# Mutating a nanobody against bacterial dihydrofolate reductase

The target was a bacterial dihydrofolate reductase, the enzyme that reduces dihydrofolate to tetrahydrofolate.

Target sequence: MSHLKITLIVAAAENNVIGKDNQMPWHLPNDFKYFKKNTLEHSVIMGRKTFEAIGKALPDRRNIVISRNQDFHHPDVDTANSLQEAILYCRDEREVFVIGGANIYEQTLPFAHKVLLTRVHTTIEGDAVFPVLNPEEWALESEEKHFADDRHAFDYTFQIFNRK

Starting nanobody: QVQLVESGGRLVQTGGSLRLSCAASGDISRLDNMGWFRQAPGKEREFVAAISLSSGSAYYADSVAGRFTISRDNAKNTVALQMNSLKPEDTAIYYCAALGKDDIPGYWEYWGQGTQVTVSS

The predicted pose of the binder on its target:
């Protein structure tokens, strides 16, 4: 395996909620632009439920969906039966992005090198959560605060964490 | 600016068939995909099926694969869900949903009001 960097990219509330009822609980257009800017022309790895929630393959990116069901097929998606297989698909790349859901984040975090975390400054009820980043293992590299406006109901901060 | 109206939900027997329809109106040129979700009492809303309006590519939740078929009629701006071999576990409110072209991950922008499907023993 080469020098593949595994990066998690996620938006999470103050209580680490990332989703409710199979959908993102906020509408933040600038976070979507940030997500797109960072992931374009890279491979993205996601679980089956995240693919269902997104509703389509993301354009201009290699979409890899983890599904234990070998009958899952979509013309714009590469199917992997495990996280390990999904990572092996990317062995010749420099960076791959893991985009959820909660189970896939939890499985990937021990191997991840970087986390792009959009902290949404609210507390919200939800059924999907992002794992807590242990400060003994993860260091904040940078952060960029953004304020609510007529298109954003919440303040949000783009944070970059690196593994110590 | 887009309205989705479901129809076709009713009471059916186990093993029966039912066809749901969803008509889209308004600024439909903004739509990329349409699909169906369902919510049973006391459960989270779950994905059922989706279809691309441009390519016709479809995909299904594991629980309905092989039993349900989603189709589109672009001339009528409708999407249908043919449900065969119905089970009591399929009892739910079925919602039509549509995804806009802005590519916001995890955000189905438009929703219908739902249609009740009840499958009796």
């Amino acid at each position: 395996m080469s020098h593949l960097k595994i990066t998690l990219i996620v938006a999470a509330a103050e209580n680490n909620v990332i989703g409710k009822d199979n959908q993102m609980p906020w509408h933040l257009p600038n976070d979507f632009k940030y997500f797109k800017k960072n992931t374009l022309e890279h491979s993205v790895i996601m679980g089956r439920k995240t693919f269902e929630a997104i509703g389509k393959a993301l354009p201009d990116r290699r979409n890899i969906v983890i599904s234990r069901n070998q009958d899952f097929h979509h013309p714009d998606v590469d199917t992997a039966n495990s996280l390990q297989e999904a990572i092996l698909y990317c062995r010749d790349e420099r960076e791959v992005f893991v985009i959820g859901g909660a189970n896939i984040y939890e499985q990937t975090l021990p191997f991840a090198h970087k986390v792009l975390l959009t902290r949404v400054h609210t507390t919200i009820e939800g059924d999907a959560v992002f794992p807590v980043l242990n400060p003994e293992e993860w260091a904040l590299e940078s952060e960029e605060k953004h304020f609510a406006d007529d298109r954003h109901a919440f303040d949000y901060t783009f944070q970059i964490f690196n593994r110590k | 600016q887009v309205q989705l109206v479901e129809s076709g939900g009713r009471l059916v027997q186990t093993g029966g068939s039912l066809r749901l329809s969803c008509a889209a109106s308004g600024d439909i040129s903004r739509l990329d995909n349409m699909g169906w979700f369902r919510q049973a009492p006391g459960k989270e809303r779950e994905f059922v099926a989706a279809i691309s309006l441009s390519s016709g590519s479809a995909y299904y939740a594991d629980s309905v694969a092989g039993r349900f078929t989603i189709s589109r009629d672009n001339a009528k701006n409708t999407v249908a869900l043919q449900m065969n071999s119905l089970k009591p576990e399929d009892t739910a409110i079925y919602y039509c949903a549509a995804l806009g072209k802005d590519d916001i991950p995890g955000y189905w922008e438009y929703w219908g009001q739902g249609t009740q499907v009840t499958v009796s023993s």

Numbering is sequential along each chain, with no antibody scheme. The site centred on target F51 to K56, flanked by Q23, M24 and helical F32 and F35 on one side and by R48 and H74 on the other. The nanobody covered it with CDR3, helped by CDR1, CDR2 and the framework.

Every structure and verdict here was computed, and no affinity was measured. Each step mutated the reference, meaning the best design so far. Mutated positions belong to the nanobody, and their contact partners to the target.

## 1. D32W

D32, in CDR1, formed a salt bridge with target K56. D32W presumably made the nanobody a far poorer binder than the reference. It could not be placed reliably on the target, perhaps because a bulky, neutral indole fitted badly where a small carboxylate had met the lysine.

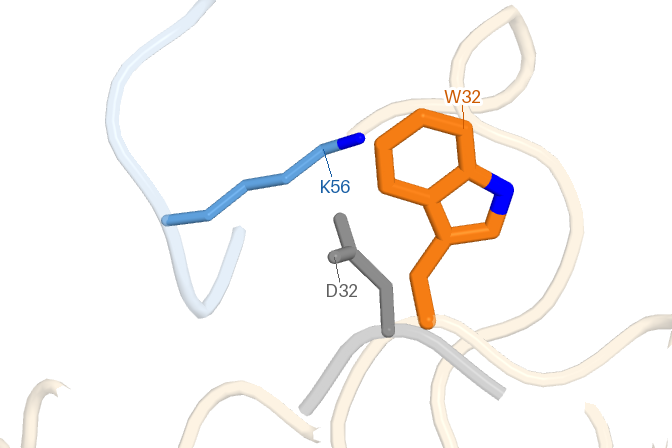
D32W beside target K56, with the old side chain gray, the new one orange and target residues blue. In every panel, a dashed line is a polar contact in that particular model; only those that persist from model to model count as bonds in the text.

## 2. K101T and W108I

In CDR3, K101 only grazed target K56, while W108 lay against G55 and hydrogen-bonded to Q23 and the A53 backbone. The pair was predicted to be strongly affinity-reducing. No dependable binding mode emerged. The better-connected tryptophan was the likelier loss, though this step could not separate the two.

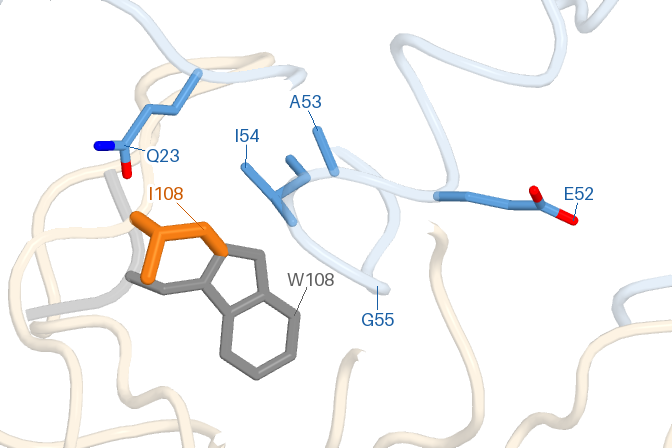
W108I with target Q23 and E52 to G55.

## 3. Y59P and G106Y

Y59, in CDR2, rested on target F51, E52 and H74 and hydrogen-bonded to the G55 backbone. G106, in CDR3, shared a backbone hydrogen bond with M24. With both mutations applied, predicted binding fell steeply. The pose became uncertain: proline may have removed a useful ring and distorted the strand, or tyrosine may have crowded position 106.

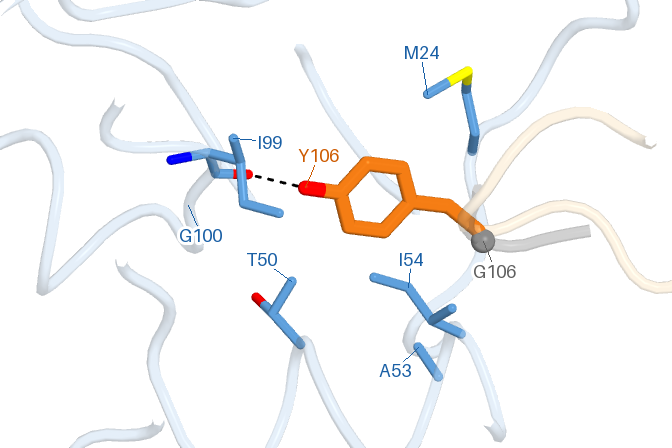
G106Y among target residues including M24, T50, A53 and I54.

## 4. W108T

This time W108, with its contacts to target Q23, A53 and G55, was changed alone. W108T left the nanobody far inferior to the reference in predicted binding, with no convincing placement. Threonine probably could neither cover the flat backbone around G55 nor reach as far as the indole NH to donate a hydrogen bond.

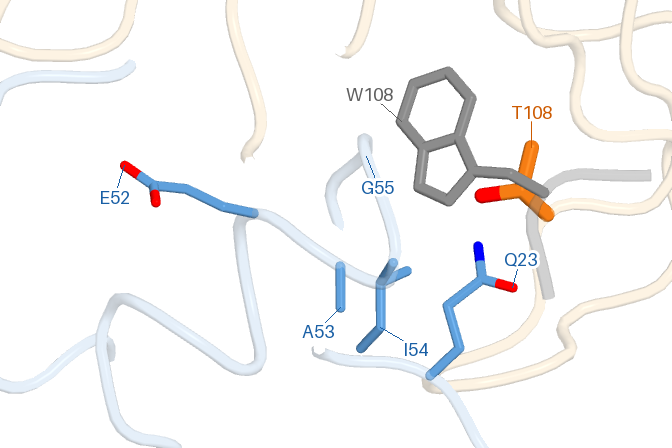
W108T with target Q23 and E52 to G55.

## 5. L99V

L99, in CDR3, leaned on target G55 and K56. L99V was classed as affinity-enhancing in the prediction and became the reference. Valine kept both contacts, while nanobody D32 now packed against K56 and the backbones of G100 and K101 hydrogen-bonded to it. The shorter side chain may have let the loops close around that lysine.

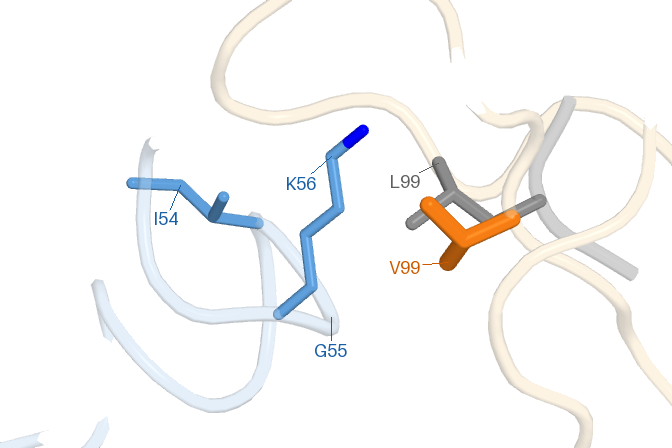
L99V next to target I54, G55 and K56.

## 6. D103S

In the new reference, D103 of CDR3 touched target K36 and formed a salt bridge with R61. On applying D103S, computed binding dropped sharply. Serine merely brushed K56, and nanobody D102 lost its backbone hydrogen bond to that residue, although G106 regained its bond with M24. Removing an acid from this basic patch probably let the loop shift.

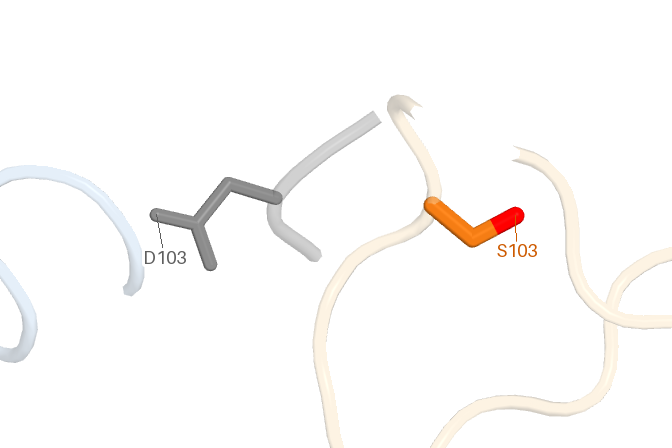
D103S, with the old binder laid onto the new pose and no target residue close enough to draw.

## 7. Y59K

Y59 now sat against target F51 and H74. Y59K presumably made binding much weaker than the reference's, and the model found no trustworthy arrangement. A flexible, charged chain was likely a poor substitute for a ring between these aromatic neighbours.

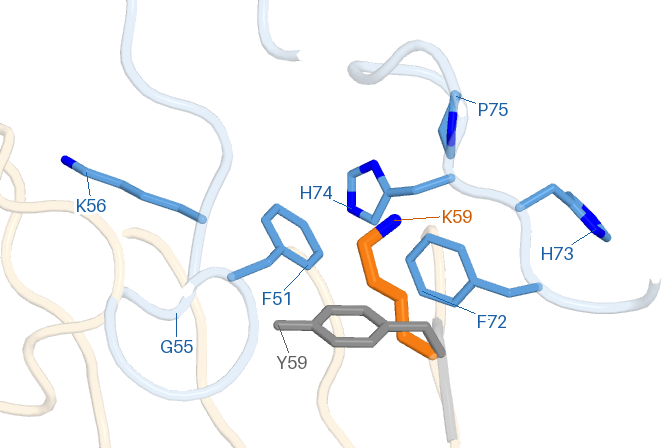
Y59K laid onto the earlier design's pose, near target F51, K56, F72 and H74.

## 8. Y59W and I104E

Y59 contacted target F51 and H74, and I104 in CDR3 contacted F32. The double mutant was predicted to be affinity-enhancing and was carried forward. W59 kept the tyrosine's partners and added F72, while E104 lay against K36 and formed a salt bridge with R61. Either the broader ring or the new charge pair could have helped. The gain came despite nanobody D103 leaving K36 and D32 losing K56, so the D32 salt bridge was apparently dispensable here.

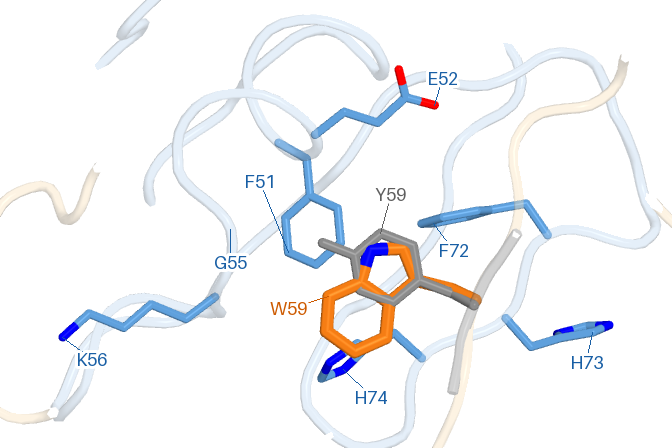
Y59W with target residues including F51, F72 and H74.

## 9. G100D and W108N

The backbone of G100, in CDR3, hydrogen-bonded to target K56. W108 covered A53 and G55 and bonded to the E52 backbone. With these mutations, expected binding went down drastically, and no credible complex formed in the model. Tryptophan loss could have sufficed, as in step 4, so little was learned about G100D.

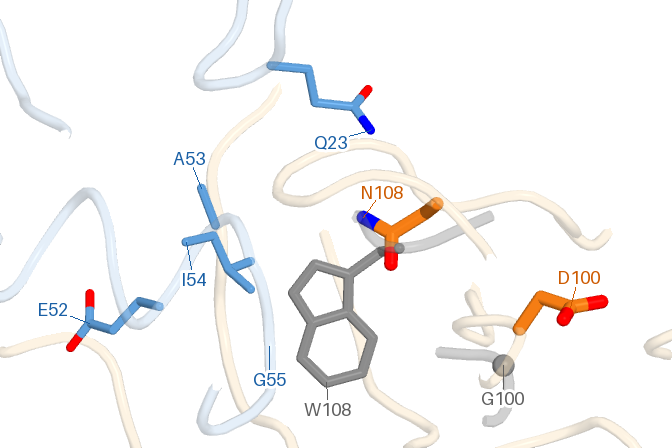
W108N and G100D, with target Q23 and E52 to G55.

## 10. V99F and W108S

V99 touched target G55 and K56, and W108 still lay across E52, A53 and G55. Together, V99F and W108S presumably made a far worse binder than the reference. Its position on the target was unresolved. Phenylalanine may have overfilled the space at 99, but shrinking W108 was again explanation enough.

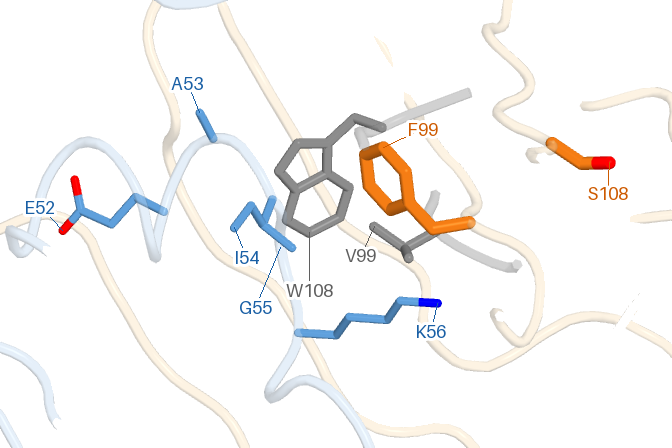
V99F and W108S against target E52 to K56.

## 11. G100K and D103G

G100 and D103 each hydrogen-bonded to target K56 through the backbone. The prediction classed this mutant as affinity-reducing. Both bonds survived, as main-chain bonds can, but nanobody E104 gave up K36 and its R61 salt bridge and moved onto F32. A more positive, possibly more flexible loop may have suited the basic patch less well.

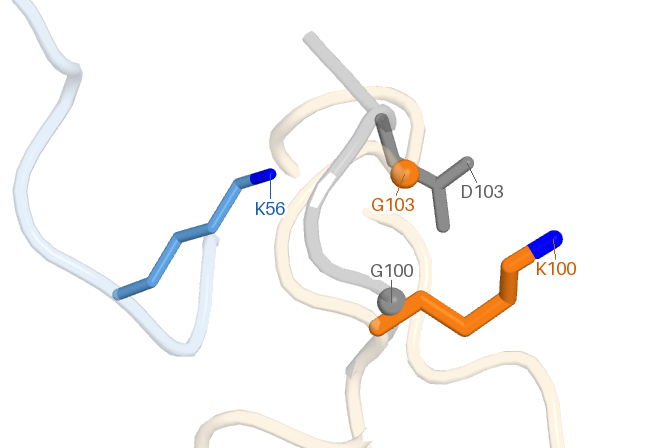
G100K and D103G around target K56.

## 12. S57L and D103S

S57, in CDR2, touched target P75, and D103 had its backbone bond to K56. With both replaced, predicted binding fell a long way, and the nanobody could not be positioned with any certainty. D103S had already been costly alone, so leucine at 57 could not be judged separately.

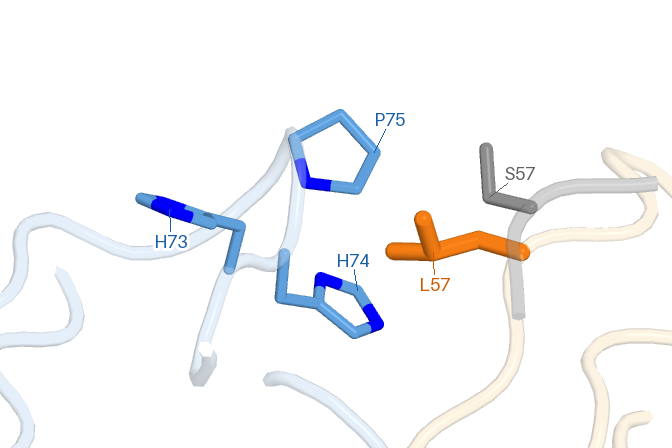
S57L beside target H73, H74 and P75.

## 13. A58L and G106K

A58, in CDR2, only skimmed target H73, and G106 made glancing contact with A53, I54 and K56. The pair presumably made binding inferior to the reference's. L58 stayed marginal, while K106 reached F32. Nanobody D103 gained a salt bridge with K36 and a backbone bond to R61, but E104 lost both of these partners and K101 lost its bond to K56. The long lysine may have rearranged CDR3 unprofitably.

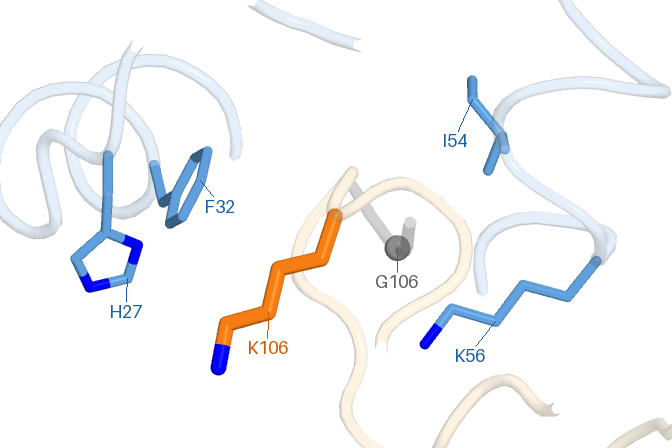
G106K with target H27, F32, I54 and K56.

## 14. P105R and G106P

P105, in CDR3, rested on target F32 and F35, next to the loosely engaged G106. This mutant was predicted to be strongly affinity-enhancing and became the reference.

R105 kept both phenylalanines, added M24, formed a salt bridge with target D31 and hydrogen-bonded to T118. Arginine plausibly suited this pocket because its long stem could pass the hydrophobic walls and deliver a charge to the acid. P106 fitted against A53 and I54, made a backbone hydrogen bond with M24 and may have stiffened the loop. Nanobody D32 recovered its K56 salt bridge and N33 also packed there, while framework R45 lost a bond to N22. Neither mutation was tried alone, so the credit stayed shared.

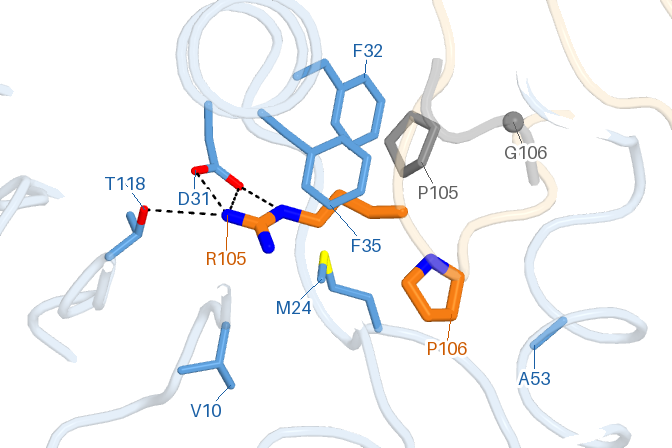
P105R and G106P with target residues including M24, D31, F32, F35, A53 and T118.

## 15. W59Y

W59 lay against target F51 and H74. On reverting it to tyrosine, predicted binding stayed about flat, and the reference kept W59. Tyrosine had the same partners, while nanobody N33 picked up packing on G55 and R45 rebonded to N22. Either ring seemed adequate, hinting that I104E mattered more in step 8, although the background had since changed.

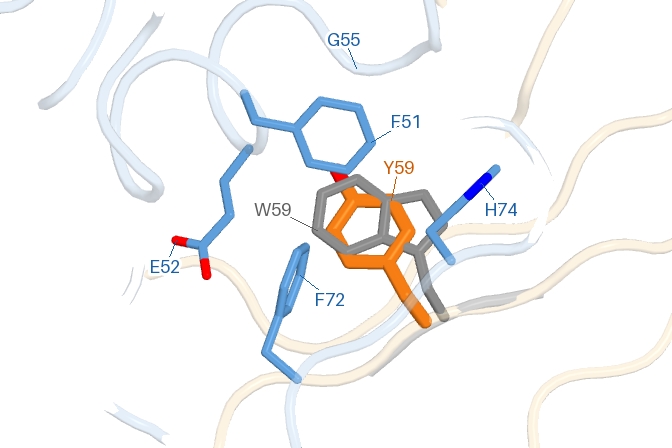
W59Y with target residues including F51, F72 and H74.

## 16. K101S and D102N

In CDR3, K101 had a backbone hydrogen bond to target K56, and D102 scarcely reached F32. K101S with D102N presumably left binding far below the reference's. S101 only grazed K56, and N102 held no lasting contact. Nanobody D32 and N33 stopped packing on K56 and D103 left F32, despite new links from D103 to K36 and from E44 to N22. The original pair may have supported the loop's shape, though the contacts did not show how.

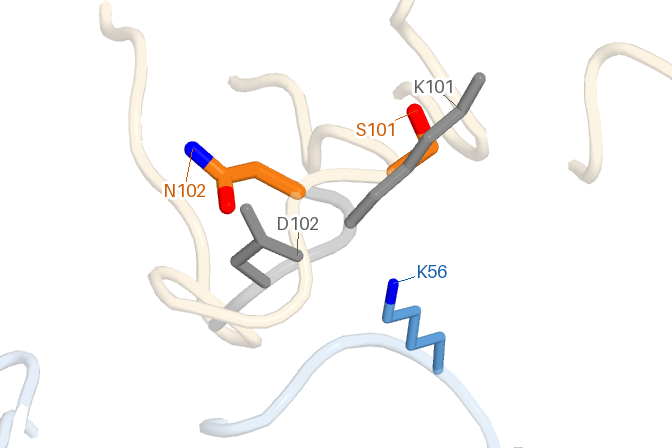
K101S and D102N near target K56.

## The best design and what the target wanted

The best design came from step 14. It carried Y59W, L99V, I104E, P105R and G106P, and was predicted to bind far better than the start, with a confidently modelled interface.

Final nanobody: QVQLVESGGRLVQTGGSLRLSCAASGDISRLDNMGWFRQAPGKEREFVAAISLSSGSAWYADSVAGRFTISRDNAKNTVALQMNSLKPEDTAIYYCAAVGKDDERPYWEYWGQGTQVTVSS

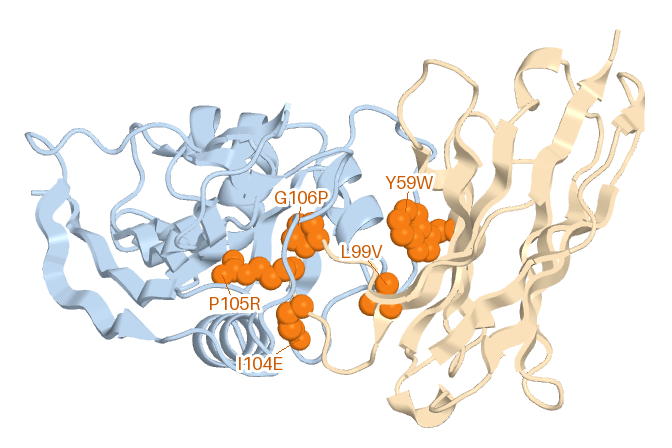
The final complex, with the target pale blue, the nanobody pale orange and side chains changed from the start as orange spheres.

The predictions favored an interface carried mainly by CDR3. Arginine at 105, paired with proline at 106, reached past target F32 and F35 to D31. Acids at 103 and 104 suited the region by target K36 and R61, and W108 covered the target backbone from E52 to G55. Valine at 99 accompanied a close fit around target K56, which was held by nanobody D32 and the CDR3 backbone. Outside CDR3, position 59 needed tyrosine or tryptophan against target F51 and H74. Framework F47, Y60 and D62 contacted target E52, R48 and N69, but were never varied.

The predictions argued against shrinking W108, putting lysine at 59 or tryptophan at 32, removing the acid at 103, and replacing K101 and D102 together. Tyrosine and lysine at 106 appeared only in unfavorable double mutants, so the evidence against them was weaker.